A nanobody against human ENPP4

The binding site on ENPP4, an enzyme of the ectonucleotide pyrophosphatase/phosphodiesterase family, sets acidic, basic and aromatic side chains close together. A binder must cover this mixed surface while compensating for the water it strips from polar groups. All structures and binding changes described here are computational predictions rather than experimental observations.

Target sequence: LPPKLLLVSFDGFRADYLKNYEFPHLQNFIKEGVLVEHVKNVFITKTFPNHYSIVTGLYEESHGIVANSMYDAVTKKHFSDSNDKDPFWWNEAVPIWVTNQLQENRSSAAAMWPGTDVPIHDTISSYFMNYNSSVSFEERLNNITMWLNNSNPPVTFATLYWEEPDASGHKYGPEDKENMSRVLKKIDDLIGDLVQRLKMLGLWENLNVIITSDHGMTQCSQDRLINLDSCIDHSYYTLIDLSPVAAILPKINRTEVYNKLKNCSPHMNVYLKEDIPNRFYYQHNDRIQPIILVADEGWTIVLNESSQKLGDHGYDNSLPSMHPFLAAHGPAFHKGYKHSTINIVDIYPMMCHILGLKPHPNNGTFGHTKCLLVDQWCI

Starting nanobody sequence: EVQLVESGGGLVQPGGSLRLSCAASGFTFDDYAMSWVRQAPGKGLEWVADIKQSGSEKYYVDSVKGRFTISRDNAKKSLYLQMNSLRAEDTAVYYCARESYIWDNGFSFDHRGQGTLVTVSS

Folding the sequences together gives this model.
């Protein structure tokens, strides 16, 4: 039988939540599998870019999903988190579910993973759900397990996405211990339900399961606002994205716009596109705007109004608060192994190895994850 | 058509109590988490409390914990906010809001009512 893999994302699950809160079900999962304590994600540390980096192994500049809000000057197309279905945006890379499904006698299934309800290279998962945040975790799990169990050709790669703890982290802030403790306990219960459902259906022993996330969360405050309107008139630029990484399309000479912005706040870095730090791997795509503004951790860029968020992400990917974790269990993985750090792009070549797929060219390094796998020599 | 209609606001003295109600129609009420949000004069919108679909999970902003209680009656398609020990800083227009999460933009409210004014003044 071909190897099977379920990839699960709990959005916004900061790595240090594992140390600061109780997770009896997730800890049992880890004890019988592997843990990577920190995953260094890609800049910008936002949901769409990082979920696509997981499944393509590419930096954002290479896969083309460079933010949650984008503009393409050639086609005049706009992308947003409520307008994300045009295949144009997604076609600069080949996600693993497309590669998997094109293999003879294989199919892919998806429960709301970003991009899986879009036909990419004229291919959409054989089984998928249109995104709808009101659909319960239980319904998503029911669909994904039904497809894993009853499909012909068999589903060998499946994805499952859940919006928490990201939604609550934005609303309550990661420092609200009382509210976050309740949220994270519920998530641990959902992980327990996941494992129990897989056992009851006879899937658990032969299914590889990865539980991971796209980014963390940092505390914001009404005392840490950067008012863009106080520095520059709206008429001088088009705003493509706002916070914490603003994307600025000048309407006048770029140097004039840059000069108006460069001294706006000591808590914000202003970059011309060619001056974006090389370590971000965030320069070589036309969807990256001529000027970007990068707020310091915990600071919020606003347009002459207060922010309602108590937590946010999108900041510099070197910040530990932006890093998620990865846990995995199944026949491909060691039992009881803990690893300190990988890059989020490393997940793709590891998944390709587990599934017996030839990876497309990518930025991941298989050697970074081979110690997690039973079939690899880890010295 | 989604409709949310708030009621129960009014003028109350500090330390007093009010109970806000919200009648929902035009959607499957049980499928959605619901929130109370407020807007004080000259201020932005502030989340106050939310309650998940079953009514068993309730969350509050720090400034109202221990004083406000959110509840829902799914059979009556109604949302409530019991406000006790009211303070002057609770003066605001209170809105019943249906929660939506559109990916990584955090939570949002895709529908809200017209609001009910609560004034806390001696």
């Amino acid at each position: 039988l071909p190897p099977k893999l379920l990839l699960v994302s709990f959005d916004g699950f900061r790595a240090d939540y594992l140390k600061n809160y109780e997770f009896p079900h997730l800890q049992n999962f880890i004890k019988e599998g592997v843990l990577v304590e920190h995953v260094k994600n890609v800049f910008i540390t936002k949901t769409f870019p990082n979920h696509y980096s997981i499944v393509t192994g590419l930096y954002e500049e290479s896969h083309g999903i460079v933010a949650n809000s984008m503009y393409d000057a050639v086609t005049k197309k706009h992308f947003s988190d409520s307008n994300d279905k045009d295949p144009f945006w997604w076609n600069e890379a080949v996600p693993i579910w497309v590669t998997n499904q094109l293999q003879e006698n294989r199919s892919s299934a998806a429960a709301m993973w970003p991009g899986t309800d879009v036909p990419i290279h004229d291919t959409i998962s054989s089984y998928f759900m249109n995104y709808n945040s009101s659909v319960s975790f239980e319904e998503r799990l029911n669909n994904i397990t039904m497809w894993l169990n009853n499909s012909n050709p068999p589903v060998t790669f499946a994805t499952l996405y859940w919006e928490e703890p990201d939604a609550s982290g934005h609303k309550y802030g990661p420092e609200d211990k009382e509210n976050m403790s309740r949220v994270l306990k519920k998530i641990d219960d959902l992980i327990g339900d996941l494992v129990q459902r897989l056992k009851m259906l006879g899937l658990w022993e032969n299914l590889n399961v990865i539980i991971t996330s796209d980014h963390g969360m940092t505390q914001c405050s009404q005392d840490r606002l950067i008012n863009l309107d106080s520095c520059i008139d709206h008429s001088y630029y088009t705003l493509i994205d706002l916070s914490p990484v603003a994307a600025i399309l000048p309407k006048i000479n770029r140097t004039e716009v840059y000069n108006k912005l460069k001294n706006c706040s000591p808590h914000m870095n202003v970059y011309l596109k060619e001056d974006i730090p090389n370590r971000f791997y965030y320069q070589h795509n036309d969807r990256i705007q001529p000027i970007i503004l990068v707020a310091d951790e915990g600071w919020t860029i606003v347009l002459n109004e207060s922010s309602q968020k108590l937590g946010d992400h999108g900041y510099d990917n070197s910040l530990p608060s932006m890093h998620p974790f990865l846990a995995a269990h199944g026949p491909a993985f060691h039992k009881g192994y803990k690893h300190s750090t990988i890059n989020i792009v490393d997940i793709y070549p590891m998944m390709c190895h587990i599934l017996g797929l030839k990876p497309h060219p990518n930025n991941g390094t298989f050697g970074h994850t081979k110690c997690l796998l039973v079939d690899q020599w880890c010295i | 058509e989604v409709q949310l209609v708030e009621s129960g606001g009014g003028l109350v003295q500090p330390g007093g109590s009010l109970r806000l109600s919200c009648a929902a129609s035009g959607f499957t009420f049980d499928d959605y988490a619901m929130s109370w949000v407020r807007q004080a004069p000259g201020k932005g919108l502030e989340w106050v409390a939310d309650i998940k679909q079953s009514g068993s999970e309730k969350y509050y902003v720090d400034s109202v914990k221990g004083r406000f209680t959110i509840s829902r009656d799914n059979a009556k398609k109604s949302l409530y906010l019991q406000m006790n020990s009211l303070r002057a800083e609770d003066t605001a227009v209170y809105y019943c809001a249906r929660e939506s999460y559109i990916w990584d933009n955090g939570f949002s409210f895709d529908h809200r009512g017209q609001g009910t004014l609560v004034t806390v003044s001696s």

Residues are numbered sequentially along each chain, not by an antibody scheme. At the start, the binder's CDR3 loop reaches target F48, Y131 and Y161 and the acids D11, E163 and D166. CDR2 and the adjoining framework lie against target K171, Y172 and the helix bearing N179 and R182. Each variant is made from, and compared with, the best design so far, called the template.

1. Introduce G106N and the result is no appreciable shift in predicted binding. The CDR3 glycine only grazes target H170, whereas asparagine rests against target K309 and hydrogen bonds to it. The new bond may do no more than repay the cost of displacing water. The template keeps G106.

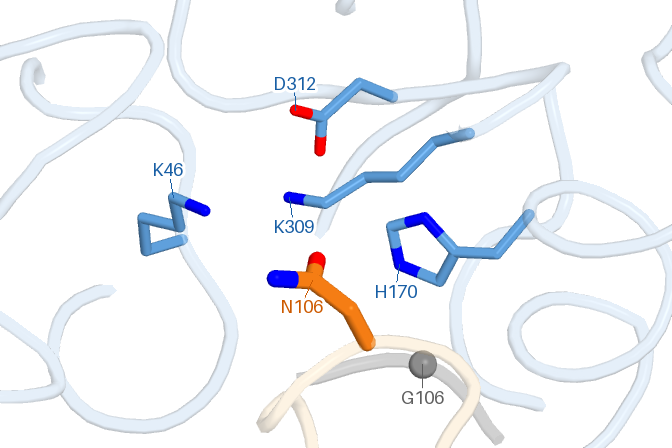
G106N near target K46, H170, K309 and D312, with the old side chain in gray, the new one in orange and target residues in blue. Only one of the repeated predictions is pictured each time, with dashes for its possible hydrogen bonds; the text goes by what most predictions agree on, which may be fewer bonds.

2. The mutation D104N has a strongly favorable effect on predicted binding. The CDR3 aspartate hydrogen bonds to target T47, N68 and H313, but holds its negative charge close to target D11 and D166. Asparagine instead lies against target F48 and N68, with a backbone hydrogen bond to the latter, and binder W103 gains contact with target M112. Relief of charge repulsion probably outweighs the lost hydrogen bonds. This variant becomes the template.

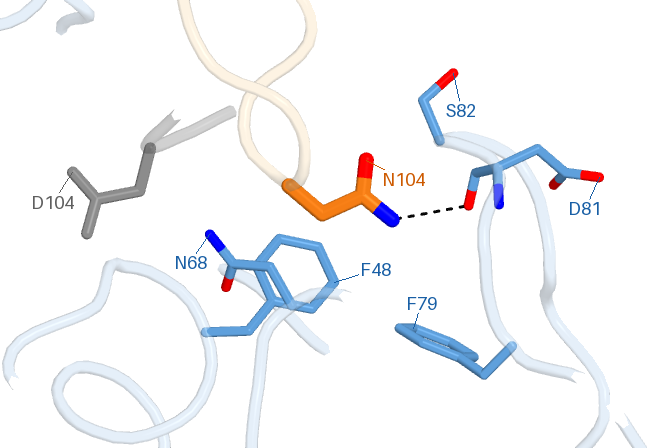
D104N, with the old binder superimposed on the new pose, near target F48, N68, F79, D81 and S82.

3. Of the template and the F109D variant, the better predicted binder is the template, by a wide margin. Phenylalanine, late in CDR3, packs against target Q308, which aspartate hardly reaches. Binder E57 also loses its salt bridge to target K186. Replacing a large ring with a small charged group probably costs packing and may unsettle the loop. F109 stays.

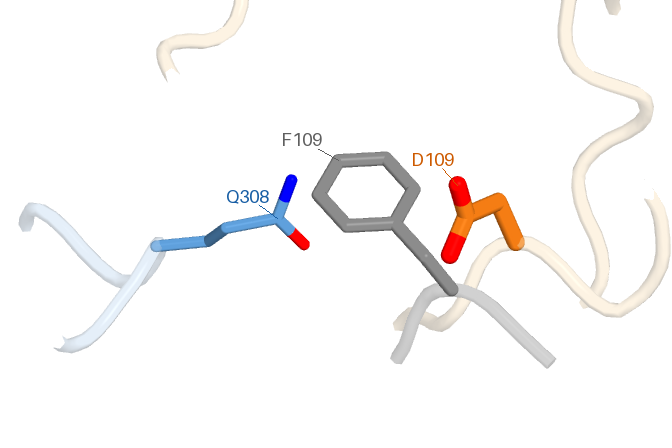
F109D beside target Q308.

4. The complex formed with the F109Y variant is expected to be about as tight as that with the template. Tyrosine meets target Q308 as phenylalanine does. Taken with the aspartate result, this suggests that the ring matters and the hydroxyl adds little. The template is unchanged.

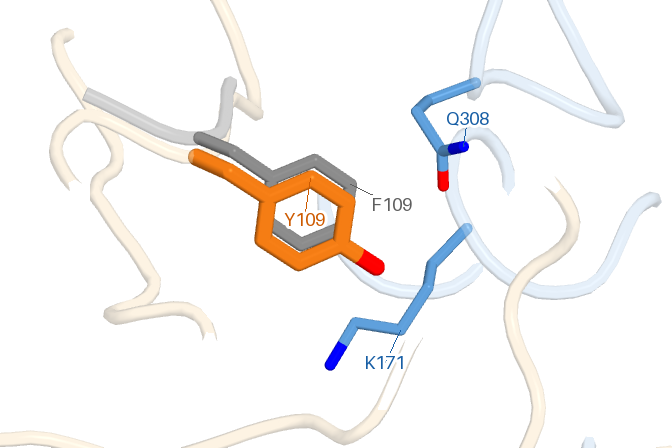
F109Y with target K171 and Q308.

5. Introduce K52E and computed binding stays about the same. The CDR2 lysine sits near the like charge of target K171, and glutamate removes that pairing without finding a lasting partner. Nearby, binder E57 exchanges its salt bridge to target K186 for one to target R182. Reversing the charge appears to bring no net benefit, and the mutation is not kept.

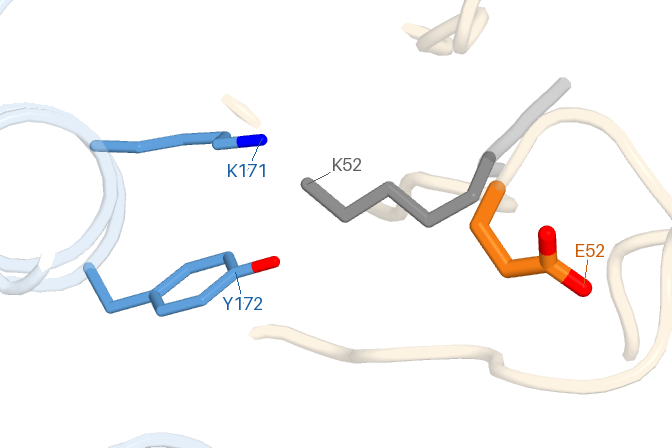
K52E near target K171 and Y172.

6. For K52N, the predicted effect on binding is neutral. Asparagine also removes the positive charge beside target K171, and it too makes no persistent contact with the target. Since neither an acid nor an amide helps, repulsion at this position is probably a minor cost. The template stands.

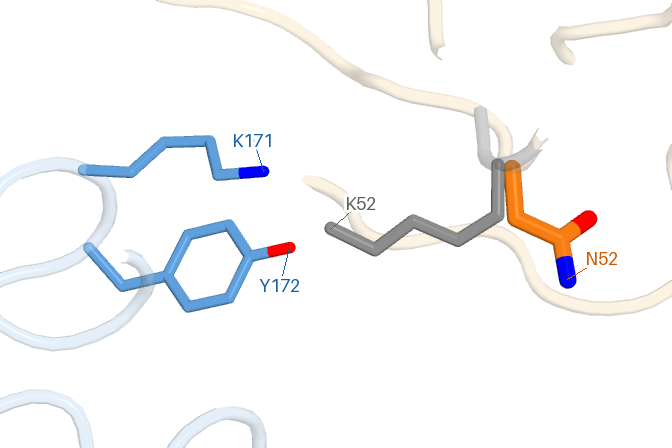
K52N near target K171 and Y172.

7. Between the template and the K52W variant, the prediction slightly favors the variant. In place of a lysine close to target K171, tryptophan hydrogen bonds to target Y172 and lies against target K186. Binder E57 gains a salt bridge to target R182, although that bridge also forms with K52E without net benefit. The small gain therefore plausibly comes from contacts that the indole makes and the smaller replacements do not. W52 joins N104 in the template.

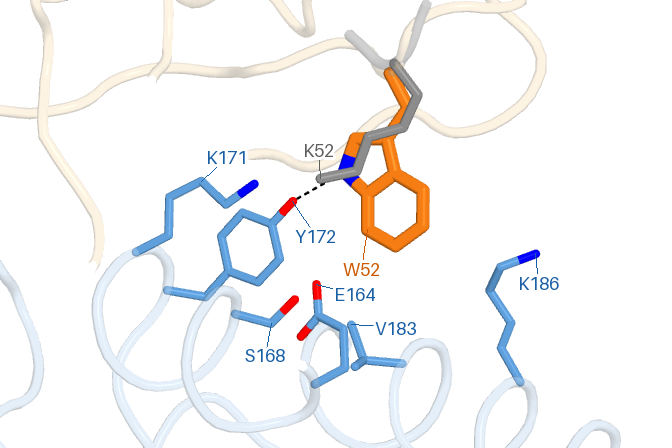
K52W among target E164, S168, K171, Y172, V183 and K186.

8. With I102Q, the modelled complex is about as tight as with the template. Isoleucine and glutamine both merely brush target Y131. Binder N104 and N105 gain hydrogen bonds to target D81, while N104 loses its packing against target N68. Neither side chain seems to contribute much at this CDR3 position, and I102 is retained.

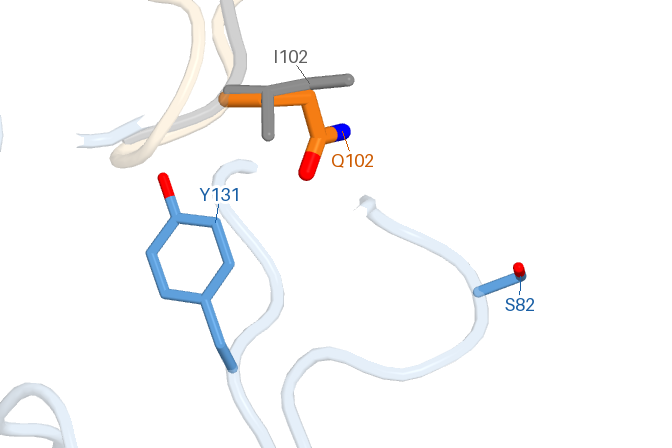
I102Q near target S82 and Y131.

9. Introduce I102K/N104Y and predicted binding declines. Lysine trades a glancing contact with target Y131 for a salt bridge to target D81. Tyrosine keeps the asparagine's packing against target F48 and D81 and hydrogen bonds to D81, but meets target N68 only through a backbone hydrogen bond. Elsewhere, binder Y101 loses its backbone bond to target S133, and binder F109 loses its packing against target Q308. The bulkier tyrosine may displace the loop, but the two mutations cannot be judged separately. Neither is kept.

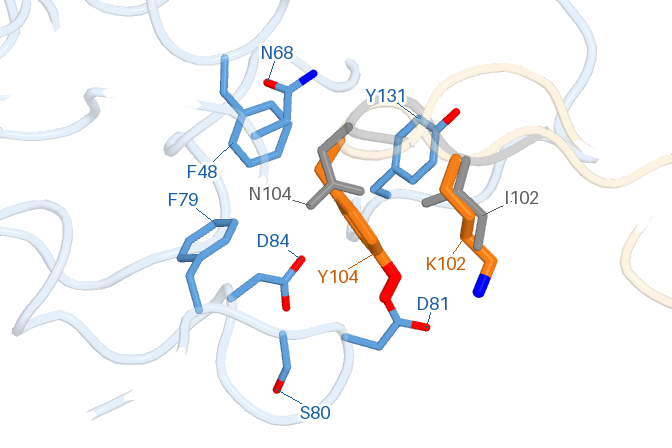
I102K/N104Y with target F48, N68, F79, S80, D81, D84 and Y131.

10. The pair Y101F/I102S has an unfavorable effect on computed binding. Binder Y101 lies against target E163, D166 and A167 and hydrogen bonds to D166. Phenylalanine preserves the A167 contact and the backbone bond to target S133, but gives up both acids. Serine, replacing an isoleucine that skims target Y131, hydrogen bonds to target D81. Loss of the tyrosine hydroxyl is a reasonable explanation, though no variant isolates it. The template remains as it is.

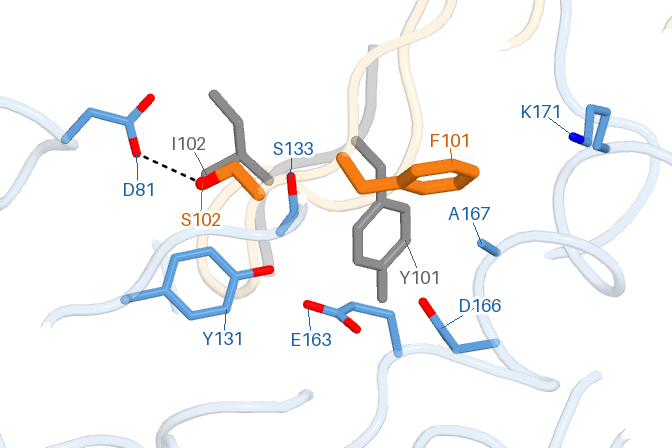
Y101F/I102S with target D81, Y131, S133, E163, D166, A167 and K171.

11. Of the template and the I102N/N105T variant, the better predicted binder is narrowly the variant. Binder position 102 stays at the fringe of target Y131, and position 105 at the fringe of target K309, while each now also lightly touches target D81. These faint contacts do not explain the gain, and neither mutation can be credited alone. Both enter the template.

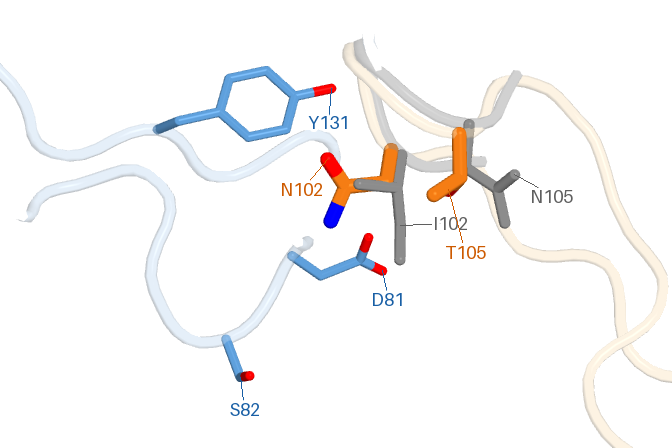
I102N/N105T near target D81, S82 and Y131.

12. The complex formed with the W103S variant is predicted to be looser than that with the template. The CDR3 tryptophan occupies a largely nonpolar pocket made by target F48, M112, W113, P114, Y131 and Y161. Serine reaches only the tyrosines. New hydrogen bonds from its neighbors to target D11 and N68 apparently cannot make up for the lost hydrophobic contact. W103 stays.

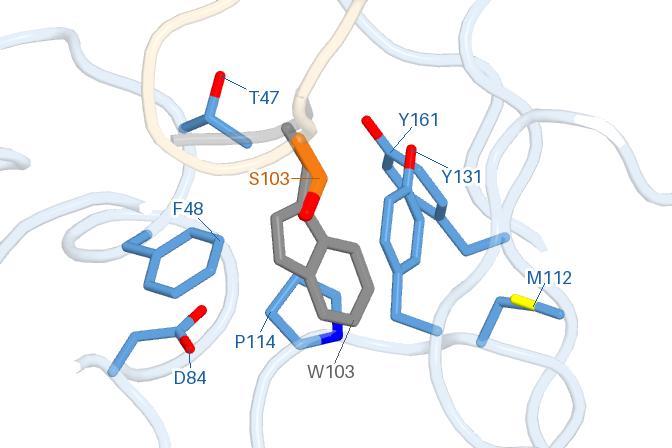
W103S among target T47, F48, D84, M112, P114, Y131 and Y161.

13. Introduce W103L and there is little shift in predicted binding. Leucine gives up the tryptophan's contacts with target M112 and W113 but, unlike serine, retains target F48 and P114 along with Y131 and Y161. Binder Y101 also gains a hydrogen bond to target Y161. The pocket thus seems to need nonpolar bulk more than an aromatic ring. The template keeps its tryptophan.

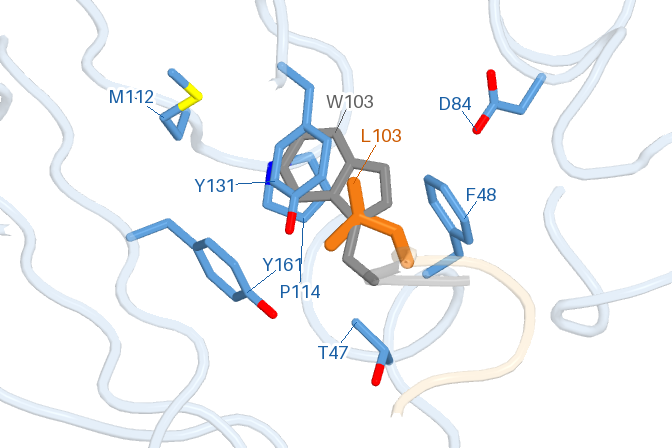
W103L among target T47, F48, D84, M112, P114, Y131 and Y161.

14. For E99Q, the modelled effect on binding is unfavorable. Glutamate at the base of CDR3 packs against target K171 and forms a salt bridge with it, whereas glutamine offers a hydrogen bond alone. Because the two side chains are nearly the same size, the loss most likely reflects the missing charge. E99 is retained.

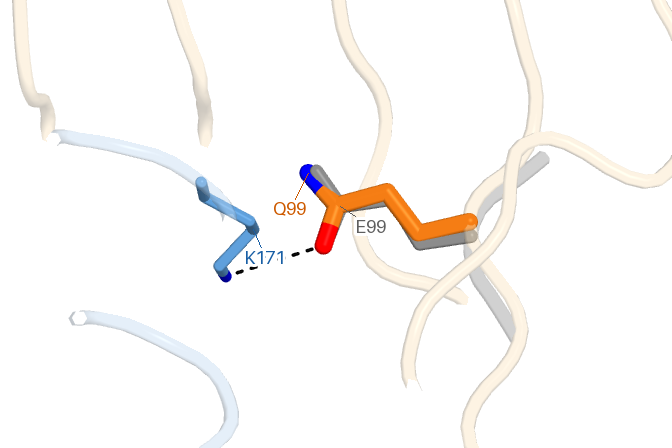
E99Q beside target K171.

The best design in the series carries K52W/I102N/D104N/N105T. It is predicted to bind far better than the starting nanobody, and its interface is modelled with confidence.

Final nanobody sequence: EVQLVESGGGLVQPGGSLRLSCAASGFTFDDYAMSWVRQAPGKGLEWVADIWQSGSEKYYVDSVKGRFTISRDNAKKSLYLQMNSLRAEDTAVYYCARESYNWNTGFSFDHRGQGTLVTVSS

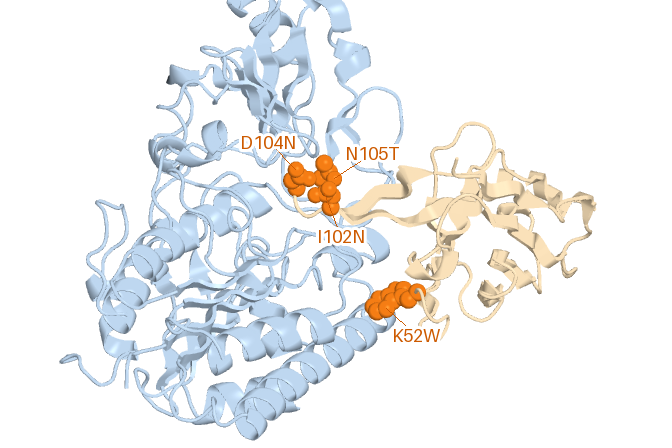
The whole final complex, with the target in pale blue, the binder in pale orange and the side chains that differ from the start as orange spheres.

Against this target, the predictions favor matching charge to its local surroundings. Binder position 104 does much better with a neutral amide than with an aspartate near target D11 and D166. Position 99, in contrast, favors an acid, which joins binder D50 in pairing with target K171. Changing an acid to its amide thus has opposite predicted effects within one loop.

The predictions also favor large side chains at the binder's packing positions: tryptophan or leucine at 103, phenylalanine or tyrosine at 109 and, more modestly, tryptophan at 52. Tyrosine at 101 appears worth keeping, and N102 with T105 gives a slight advantage, though both conclusions rest on paired mutations. Binder Y59 and K65 extend the interface across target residues from Y172 to V183, but their preferences are untested.

The changes to avoid in the binder are aspartate at 104 or 109, a small polar residue at 103 and loss of the charge at 99. An added hydrogen bond or salt bridge at the margins, as at positions 102 and 106, is no assurance of tighter predicted binding.